# Swapping side chains on a nanobody against a staphylococcal exotoxin

The target is an exotoxin from Staphylococcus, possibly just one domain of it.

Target sequence: MFGFVSNPSLQVKKVDAKNGFSINELFFIQKEEVSLKELDFKIRKLLIEKYRLYKGTSDKGRIVINMKDEKKHEIDLSEKLSFERMFDVMDSKQIKNIEVNLN

Starting nanobody, numbered sequentially like the target: DVQLVESGGGLVQPGGSLRLSCAYSGSGYRLIFMDWYRQAPGKERELVAGINVRLTNYADSTNYADSVKGRFTISRDSAKNTVYLQMNSLKPEDTAVYYCNAFASRGGRYYDYWGQGTQVTVSS

This is the structural model for those sequences.
């Protein structure tokens, strides 16, 4: 794997009677300081292009970024990230894991 | 502009087979998914089979409705931007208009494009 600073686990889960799933992969971050704007953009792009977010059946869900100090950053996938939150920054090495729940 | 050209529909007896084709052309678009949907009279349009053209692992790139698993196979000719739906062991319940759908991006936006549909009729 090329040029990364942090690689927290990312779990993508969808609970559905017919087509539910739970998949784990690594999410590679190339910066020590990363904004919530960048995480939102990159995670949403992955969800759209790999997990079919906003395609047909699902336009709802939530991203939870769990920090090692037990703080959480939550993003509602039915809404755009607010302007005020775009500039929130965090140390990427302090990210414990990322959880995505798709509805 | 994006164009989808479907072919291969028709009338077939139960237990028979058909192969649908959909050719995609879309200059300036980044193609992500090519899917087959179907709509029977009085029913909602439903996904039948889809393929993620961005993933290299075929097993991770395809999905199927439960009702067609084991009978239908989606495949792709990447050189021609064409997807195929091989439909085996056809049942009267498979009777529907089948639509090709392309999901693509351009300029940071995502778009769905639909073909005109091709009729598949399974009847004795």
């Amino acid at each position: 794997m090329f040029g990364f600073v942090s690689n927290p686990s990312l779990q993508v889960k969808k609970v559905d009677a017919k087509n539910g799933f739970s998949i784990n992969e690594l999410f590679f971050i190339q910066k020590e300081e990363v904004s919530l704007k960048e995480l939102d953009f990159k995670i949403r792009k992955l969800l759209i292009e790999k997990y079919r977010l906003y395609k047909g059946t699902s336009d709802k869900g939530r991203i939870v970024i769990n920090m090692k100090d037990e703080k959480k950053h939550e993003i509602d996938l039915s809404e755009k990230l607010s302007f005020e939150r775009m500039f929130d920054v965090m140390d990427s090495k302090q990210i414990k894991n990322i959880e995505v729940n798709l509805n | 502009d994006v164009q989808l050209v479907e072919s291969g529909g028709g009338l077939v007896q139960p237990g028979g087979s058909l192969r649908l084709s959909c050719a995609y052309s879309g200059s300036g678009y980044r193609l992500i998914f090519m899917d087959w949907y179907r709509q029977a009279p009085g029913k909602e349009r439903e996904l039948v089979a889809g393929i993620n053209v961005r993933l290299t692992n075929y097993a991770d790139s395809t999905n199927y409705a439960d009702s067609v698993k084991g009978r239908f196979t989606i495949s792709r000719d990447s050189a021609k931007n064409t997807v195929y739906l091989q439909m085996n062991s056809l049942k009267p319940e498979d009777t529907a208009v089948y639509y090709c759908n392309a999901f693509a991006s351009r300029g940071g936006r995502y778009y769905d494009y639909w073909g005109q549909g091709t009729q598949v009729t399974v009847s004795s």

Nothing was measured in a lab; every structure and every effect on binding here is a computed prediction.

## 1. Positions 103 and 110

The first variant swapped F to W at position 103 and Y to W at position 110, both in the binder's CDR3 loop. F103 had rested against target I48 and K55, while Y110 touched I48 and hydrogen-bonded to E49.

Predicted engagement of the target waned sharply. No reliable binding arrangement emerged, perhaps because two tryptophans were too bulky here.

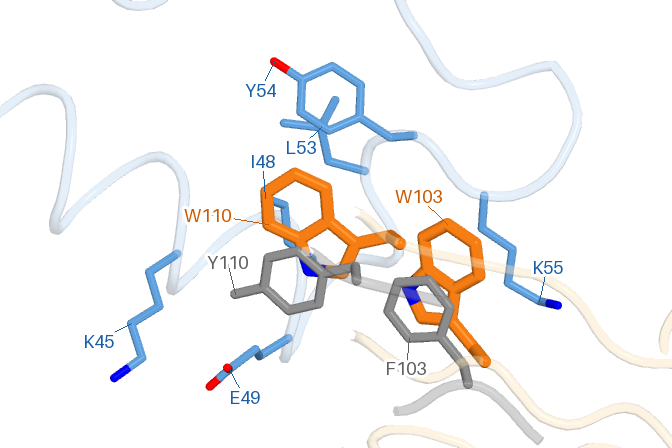
F103W and Y110W near target I48, E49 and K55, with old side chains gray, new ones orange and target residues blue. Dashes in these pictures mark polar contacts in a single prediction; the text follows the consensus of the predictions, so the two can differ.

## 2. Positions 51 and 55

In CDR2, the swaps were I to Y at position 51 and L to Y at position 55. I51 had grazed target R52, and L55 had no lasting contact.

Here's what the pair did in the model: it raised affinity, and both swaps were kept. Binder Y51 still only grazed R52, but Y55 settled against target L46, E49 and K50, and binder D60 gained a salt bridge to that lysine. The ring at 55 probably helped by covering the leucine and the carbon stems of its charged neighbors.

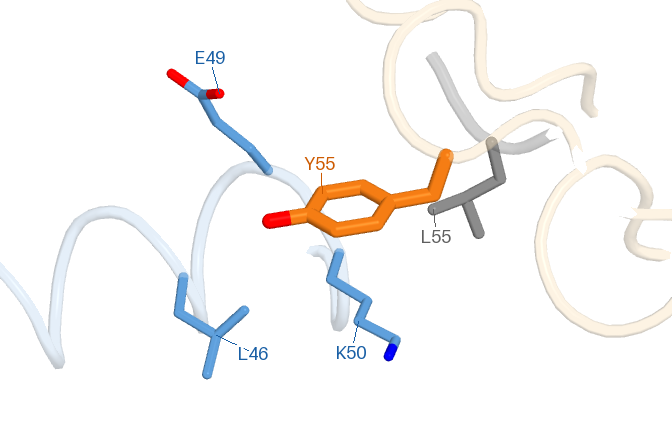
L55Y beside target L46, E49 and K50.

## 3. Positions 33 and 50

Next came F to G at position 33 in CDR1 and G to E at position 50 in CDR2. F33 had contacted target E49, R52 and K55; G50 only brushed R52.

Computed affinity came out far behind the best design so far. Both new residues merely skimmed R52, the binder shifted, and Y55 lost target L46 and K50. Removing the ring may have taken away a central support.

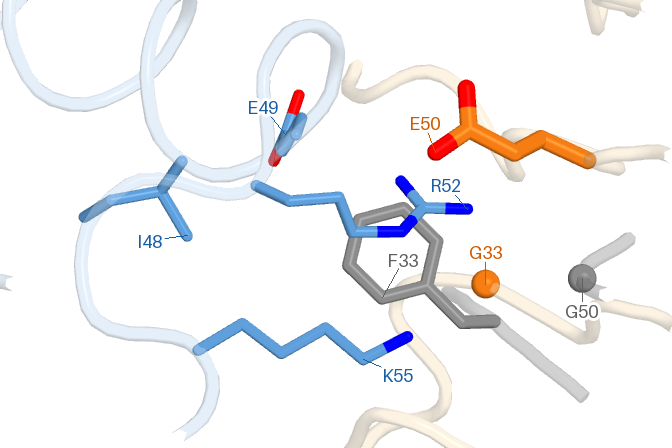
F33G and G50E near target E49, R52 and K55.

## 4. Positions 55 and 110

This variant swapped Y to M at position 55, which covered target L46, E49 and K50, and Y to F at position 110, which touched I48 and E49.

It was expected to bind far less avidly, and the model could not place it reliably. Phenylalanine lacks the hydroxyl that likely bonded to E49, though losing the ring at 55 could matter as much.

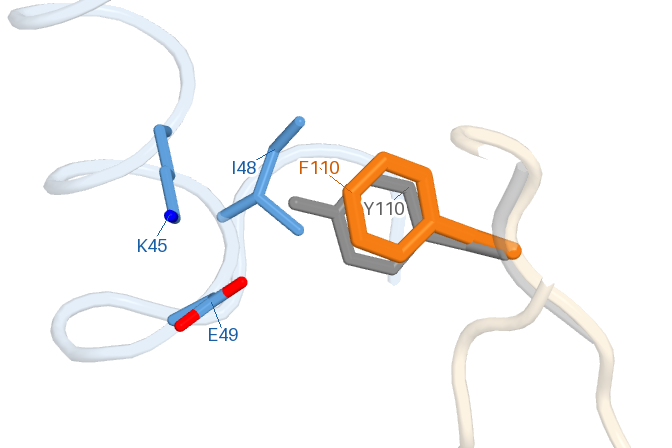
Y110F, overlaid on the earlier pose, near target K45, I48 and E49.

## 5. Positions 33 and 35

Both swaps enlarged CDR1 residues: F to W at position 33 and D to E at position 35. F33 lay against target E49, R52 and K55, and D35 formed a salt bridge with R52.

Modelled engagement fell steeply, leaving no trustworthy complex. Both swaps preserved the general chemistry, so size may have been the problem.

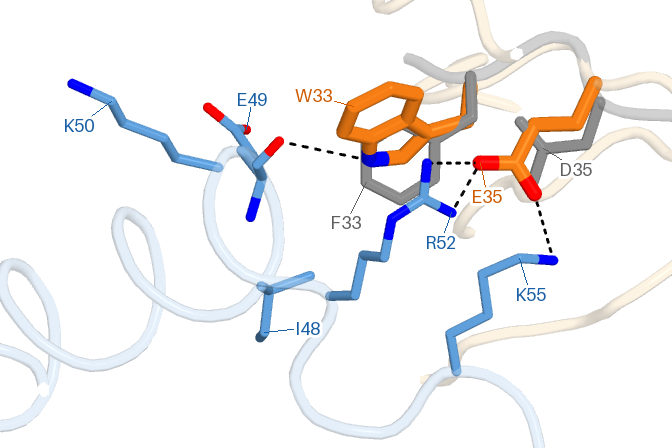
F33W and D35E near target E49, R52 and K55.

## 6. Positions 50 and 103

The swaps were G to K at position 50, which had brushed target R52, and F to Y at position 103, which had touched I48 and K55.

Together they raised predicted affinity and were carried forward. Binder K50 lay against R52 despite their like charges, and Y103 kept only K55. Binder Y58 gained contacts with target I23, K50 and Y51, while the D60 salt bridge disappeared. The wider contact patch may have outweighed the repulsion, but neither swap was tested alone.

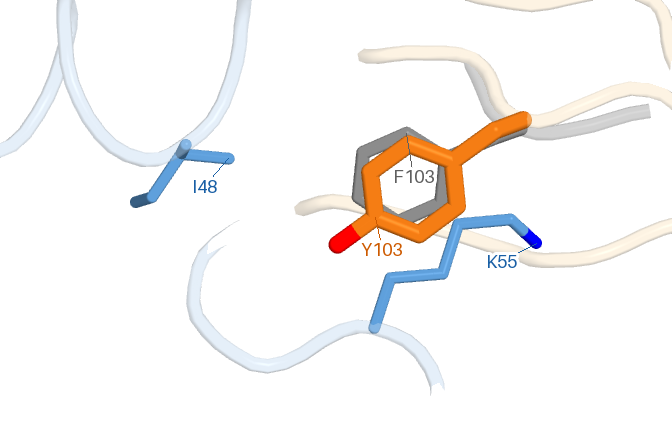
F103Y beside target I48 and K55.

## 7. Positions 54 and 103

Here the swaps were R to W at position 54, in light contact with target E49, and Y to D at position 103, which leaned on K55.

Predicted affinity finished far behind, with no dependable docking. Aspartate could in principle pair with K55, but it cannot cover a lysine's stem as a ring does. The variant also removed a positive charge near E49.

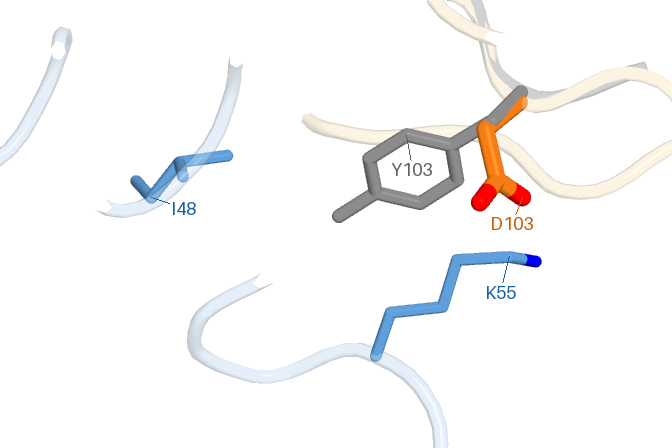
Y103D, overlaid on the earlier pose, near target I48 and K55.

## 8. Positions 33 and 55

This variant swapped F to Y at position 33, against target E49, R52 and K55, and Y to V at position 55, against L46, E49 and K50.

It was predicted to bind much less avidly, and its placement was uncertain. The added hydroxyl may not have fitted, or valine may have been too short to cover its patch.

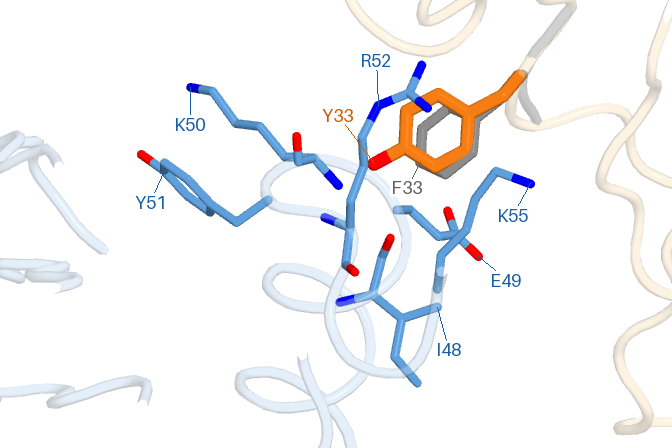
F33Y, overlaid on the earlier pose, near target E49, R52 and K55.

## 9. Positions 30 and 33

In CDR1, the swaps were R to K at position 30 and F to M at position 33. R30 had formed a salt bridge with target E49 while sitting near K45; F33 touched E49, R52 and K55.

Computed engagement weakened greatly. K30 held no stable contact, M33 kept only R52, and Y58 lost target I23. The slimmer side chains apparently could not span the same surface.

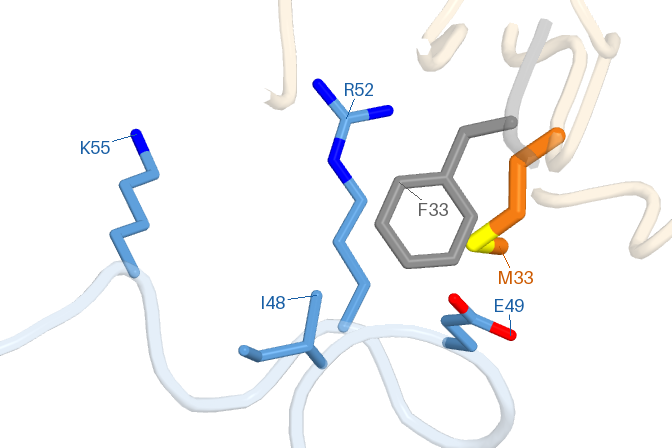
F33M near target E49, R52 and K55.

## 10. Positions 55 and 112

The swaps were Y to D at position 55, on target L46, E49 and K50, and D to N at position 112, a CDR3 salt bridge partner of target K55.

The pair lowered modelled affinity drastically, and no convincing complex formed. Likely costs were an acid placed near E49 and a lost charge opposite K55.

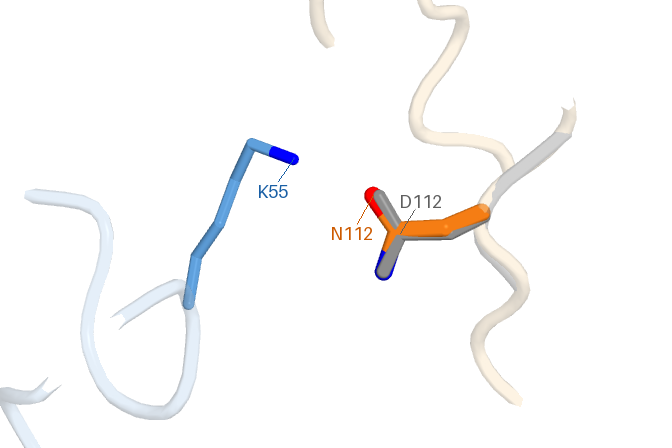
D112N, overlaid on the earlier pose, near target K55.

## 11. Positions 52 and 103

Next were N to D at position 52, which hydrogen-bonded to the backbone of target E49, and Y to T at position 103, which rested on K55.

Expected affinity came out far behind, without a credible pose. Aspartate's side chain cannot donate a hydrogen bond as asparagine's can, and threonine offers little covering surface; either could have contributed.

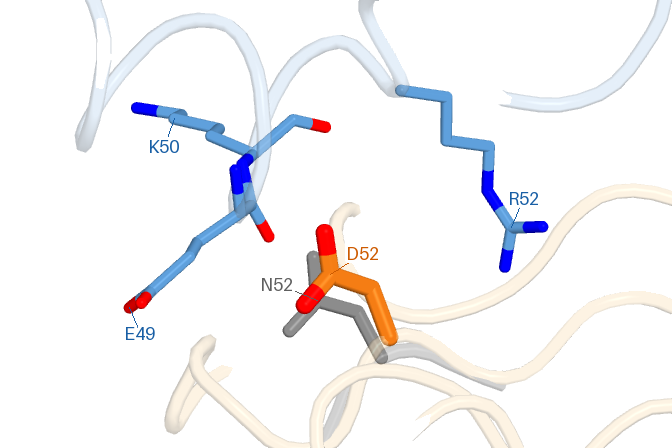
N52D, overlaid on the earlier pose, near target E49, K50 and R52.

## 12. Positions 50 and 55

Two side chains were removed: K to G at position 50, against target R52, and Y to G at position 55, against L46, E49 and K50.

This variant was predicted to bind less avidly, a plain but not drastic loss. G50 only skimmed R52, G55 had no stable contact, and Y58 lost all three target partners, although binder D35 and Y37 regained bonds to K55. Y58's contacts had arrived with binder K50 and now left with it, hinting that the lysine supported them.

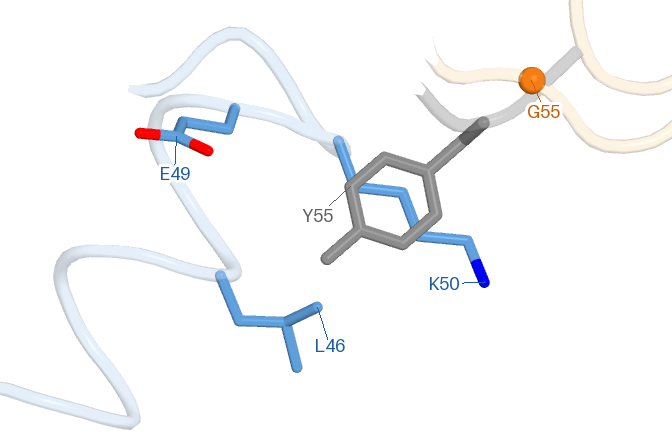
Y55G near target L46, E49 and K50.

## 13. Positions 51 and 52

The swaps were Y to L at position 51, which grazed target R52, and N to R at position 52, which bonded to the backbone of E49.

Predicted engagement dropped heavily, and the model found no settled arrangement. A long arginine may not fit where a short amide met the backbone.

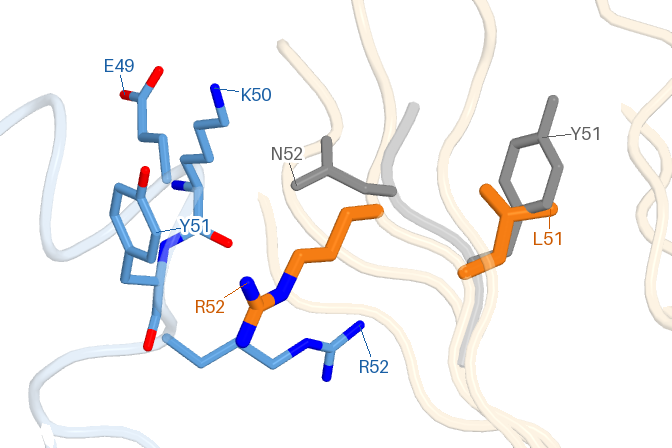
N52R and Y51L, overlaid on the earlier pose, near target E49, K50 and R52.

## 14. Positions 30 and 33

This variant swapped R to K at position 30, paired with target E49, and F to I at position 33, against E49, R52 and K55.

The result was much lower computed affinity and no reliable placement. Branched isoleucine may be a poor substitute for a flat ring, but as in variant 9, the swap at 30 clouded the cause.

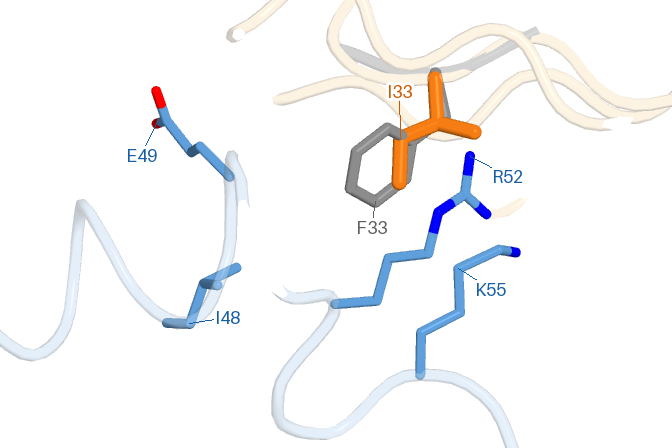
F33I, overlaid on the earlier pose, near target E49, R52 and K55.

## 15. Positions 58 and 103

The swaps were Y to T at position 58, which covered target I23, K50 and Y51, and Y to R at position 103, beside K55.

Modelled affinity trailed far behind, and the docking was uncertain. Two contacting rings were gone, and the arginine may have repelled K55.

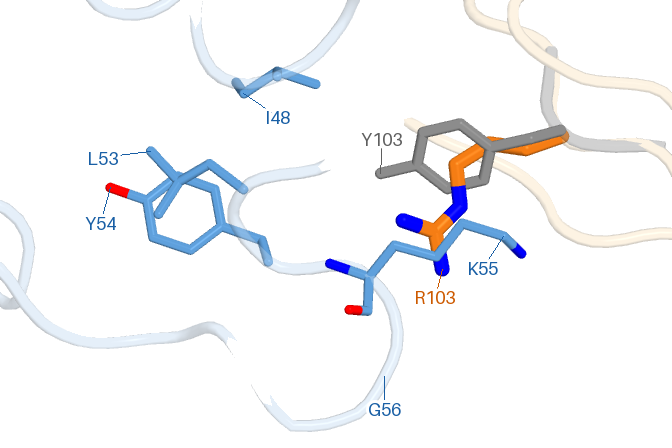
Y103R, overlaid on the earlier pose, near target I48 and K55.

## 16. Positions 32 and 51

Here the swaps were I to K at position 32, against target E49, and Y to Q at position 51, at the edge of R52.

The variant was expected to bind far less avidly, with no dependable complex. Lysine might have paired with E49, but target K45 was also nearby; the cause remained unclear.

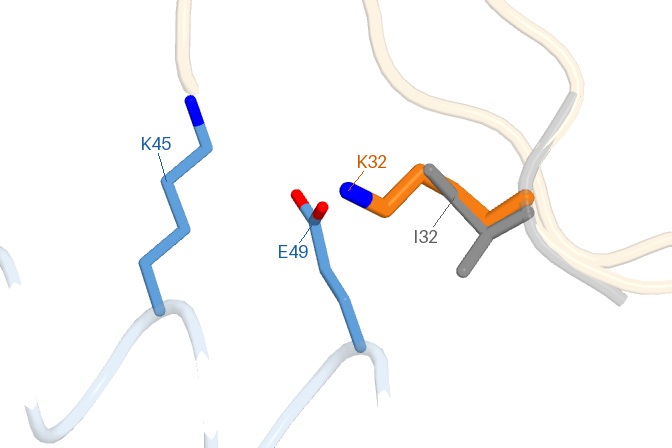
I32K, overlaid on the earlier pose, near target K45 and E49.

## 17. Positions 33 and 58

This variant swapped F to H at position 33, against target E49, R52 and K55, and Y to I at position 58, against I23, K50 and Y51.

Predicted engagement waned markedly. H33 hydrogen-bonded to R52 and the E49 backbone but lost K55, while I58 kept only target K50. The new polar bonds apparently did not repay the lost surface.

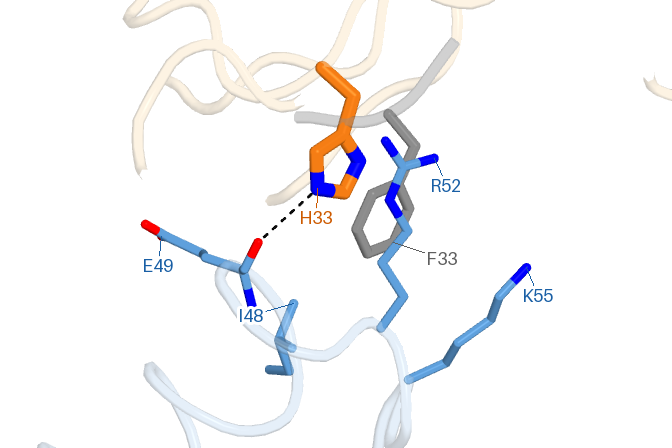
F33H near target E49, R52 and K55.

## 18. Positions 56 and 109

The swaps were T to P at position 56 in CDR2 and R to G at position 109 in CDR3. Neither residue had a lasting target contact.

The pair raised predicted affinity, and both swaps were kept. The new residues also stayed off the target, though binder N52 gained a hydrogen bond to the backbone of target K50. Direct contacts did not explain the gain; altered loop shape, or less positive charge facing a lysine-rich site, might.

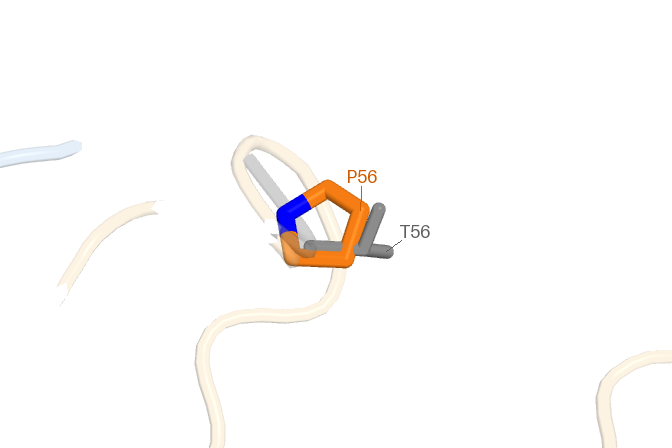
T56P, with no target residue close enough to be drawn.

## What the predictions favor

Variant 18 was the best overall, with a confidently modelled interface and far better predicted binding than the start. It carried G50K, I51Y, L55Y, T56P, F103Y and R109G.

Final sequence: DVQLVESGGGLVQPGGSLRLSCAYSGSGYRLIFMDWYRQAPGKERELVAKYNVRYPNYADSTNYADSVKGRFTISRDSAKNTVYLQMNSLKPEDTAVYYCNAYASRGGGYYDYWGQGTQVTVSS

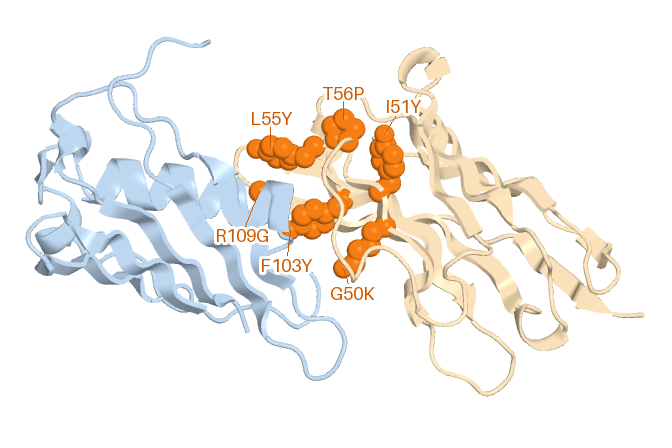
The final complex, with the target pale blue, the binder pale orange and changed side chains as orange spheres.

The predictions favor aromatic rings over the target's helical stretch around L46 to Y51 and the adjoining R52 and K55. Binder F33 spanned E49, R52 and K55; Y55 covered L46, E49 and K50; Y58 reached I23, K50 and Y51; Y103 rested on K55; and Y110 touched I48 while bonding to E49.

Around those rings, they favor matched polar partners: binder D35 for target R52, D112 and N101 for K55, D66 for K18, R54 for E49, and a short amide at 52 for the backbone. Lysine at binder position 50 was accommodated despite neighboring R52.

They disfavor replacing F33, trading the tyrosines at 55, 58 or 103 for non-aromatic residues, and crowding the interface with tryptophan. Every variant changed two positions, so these preferences are inferences from pairs of swaps.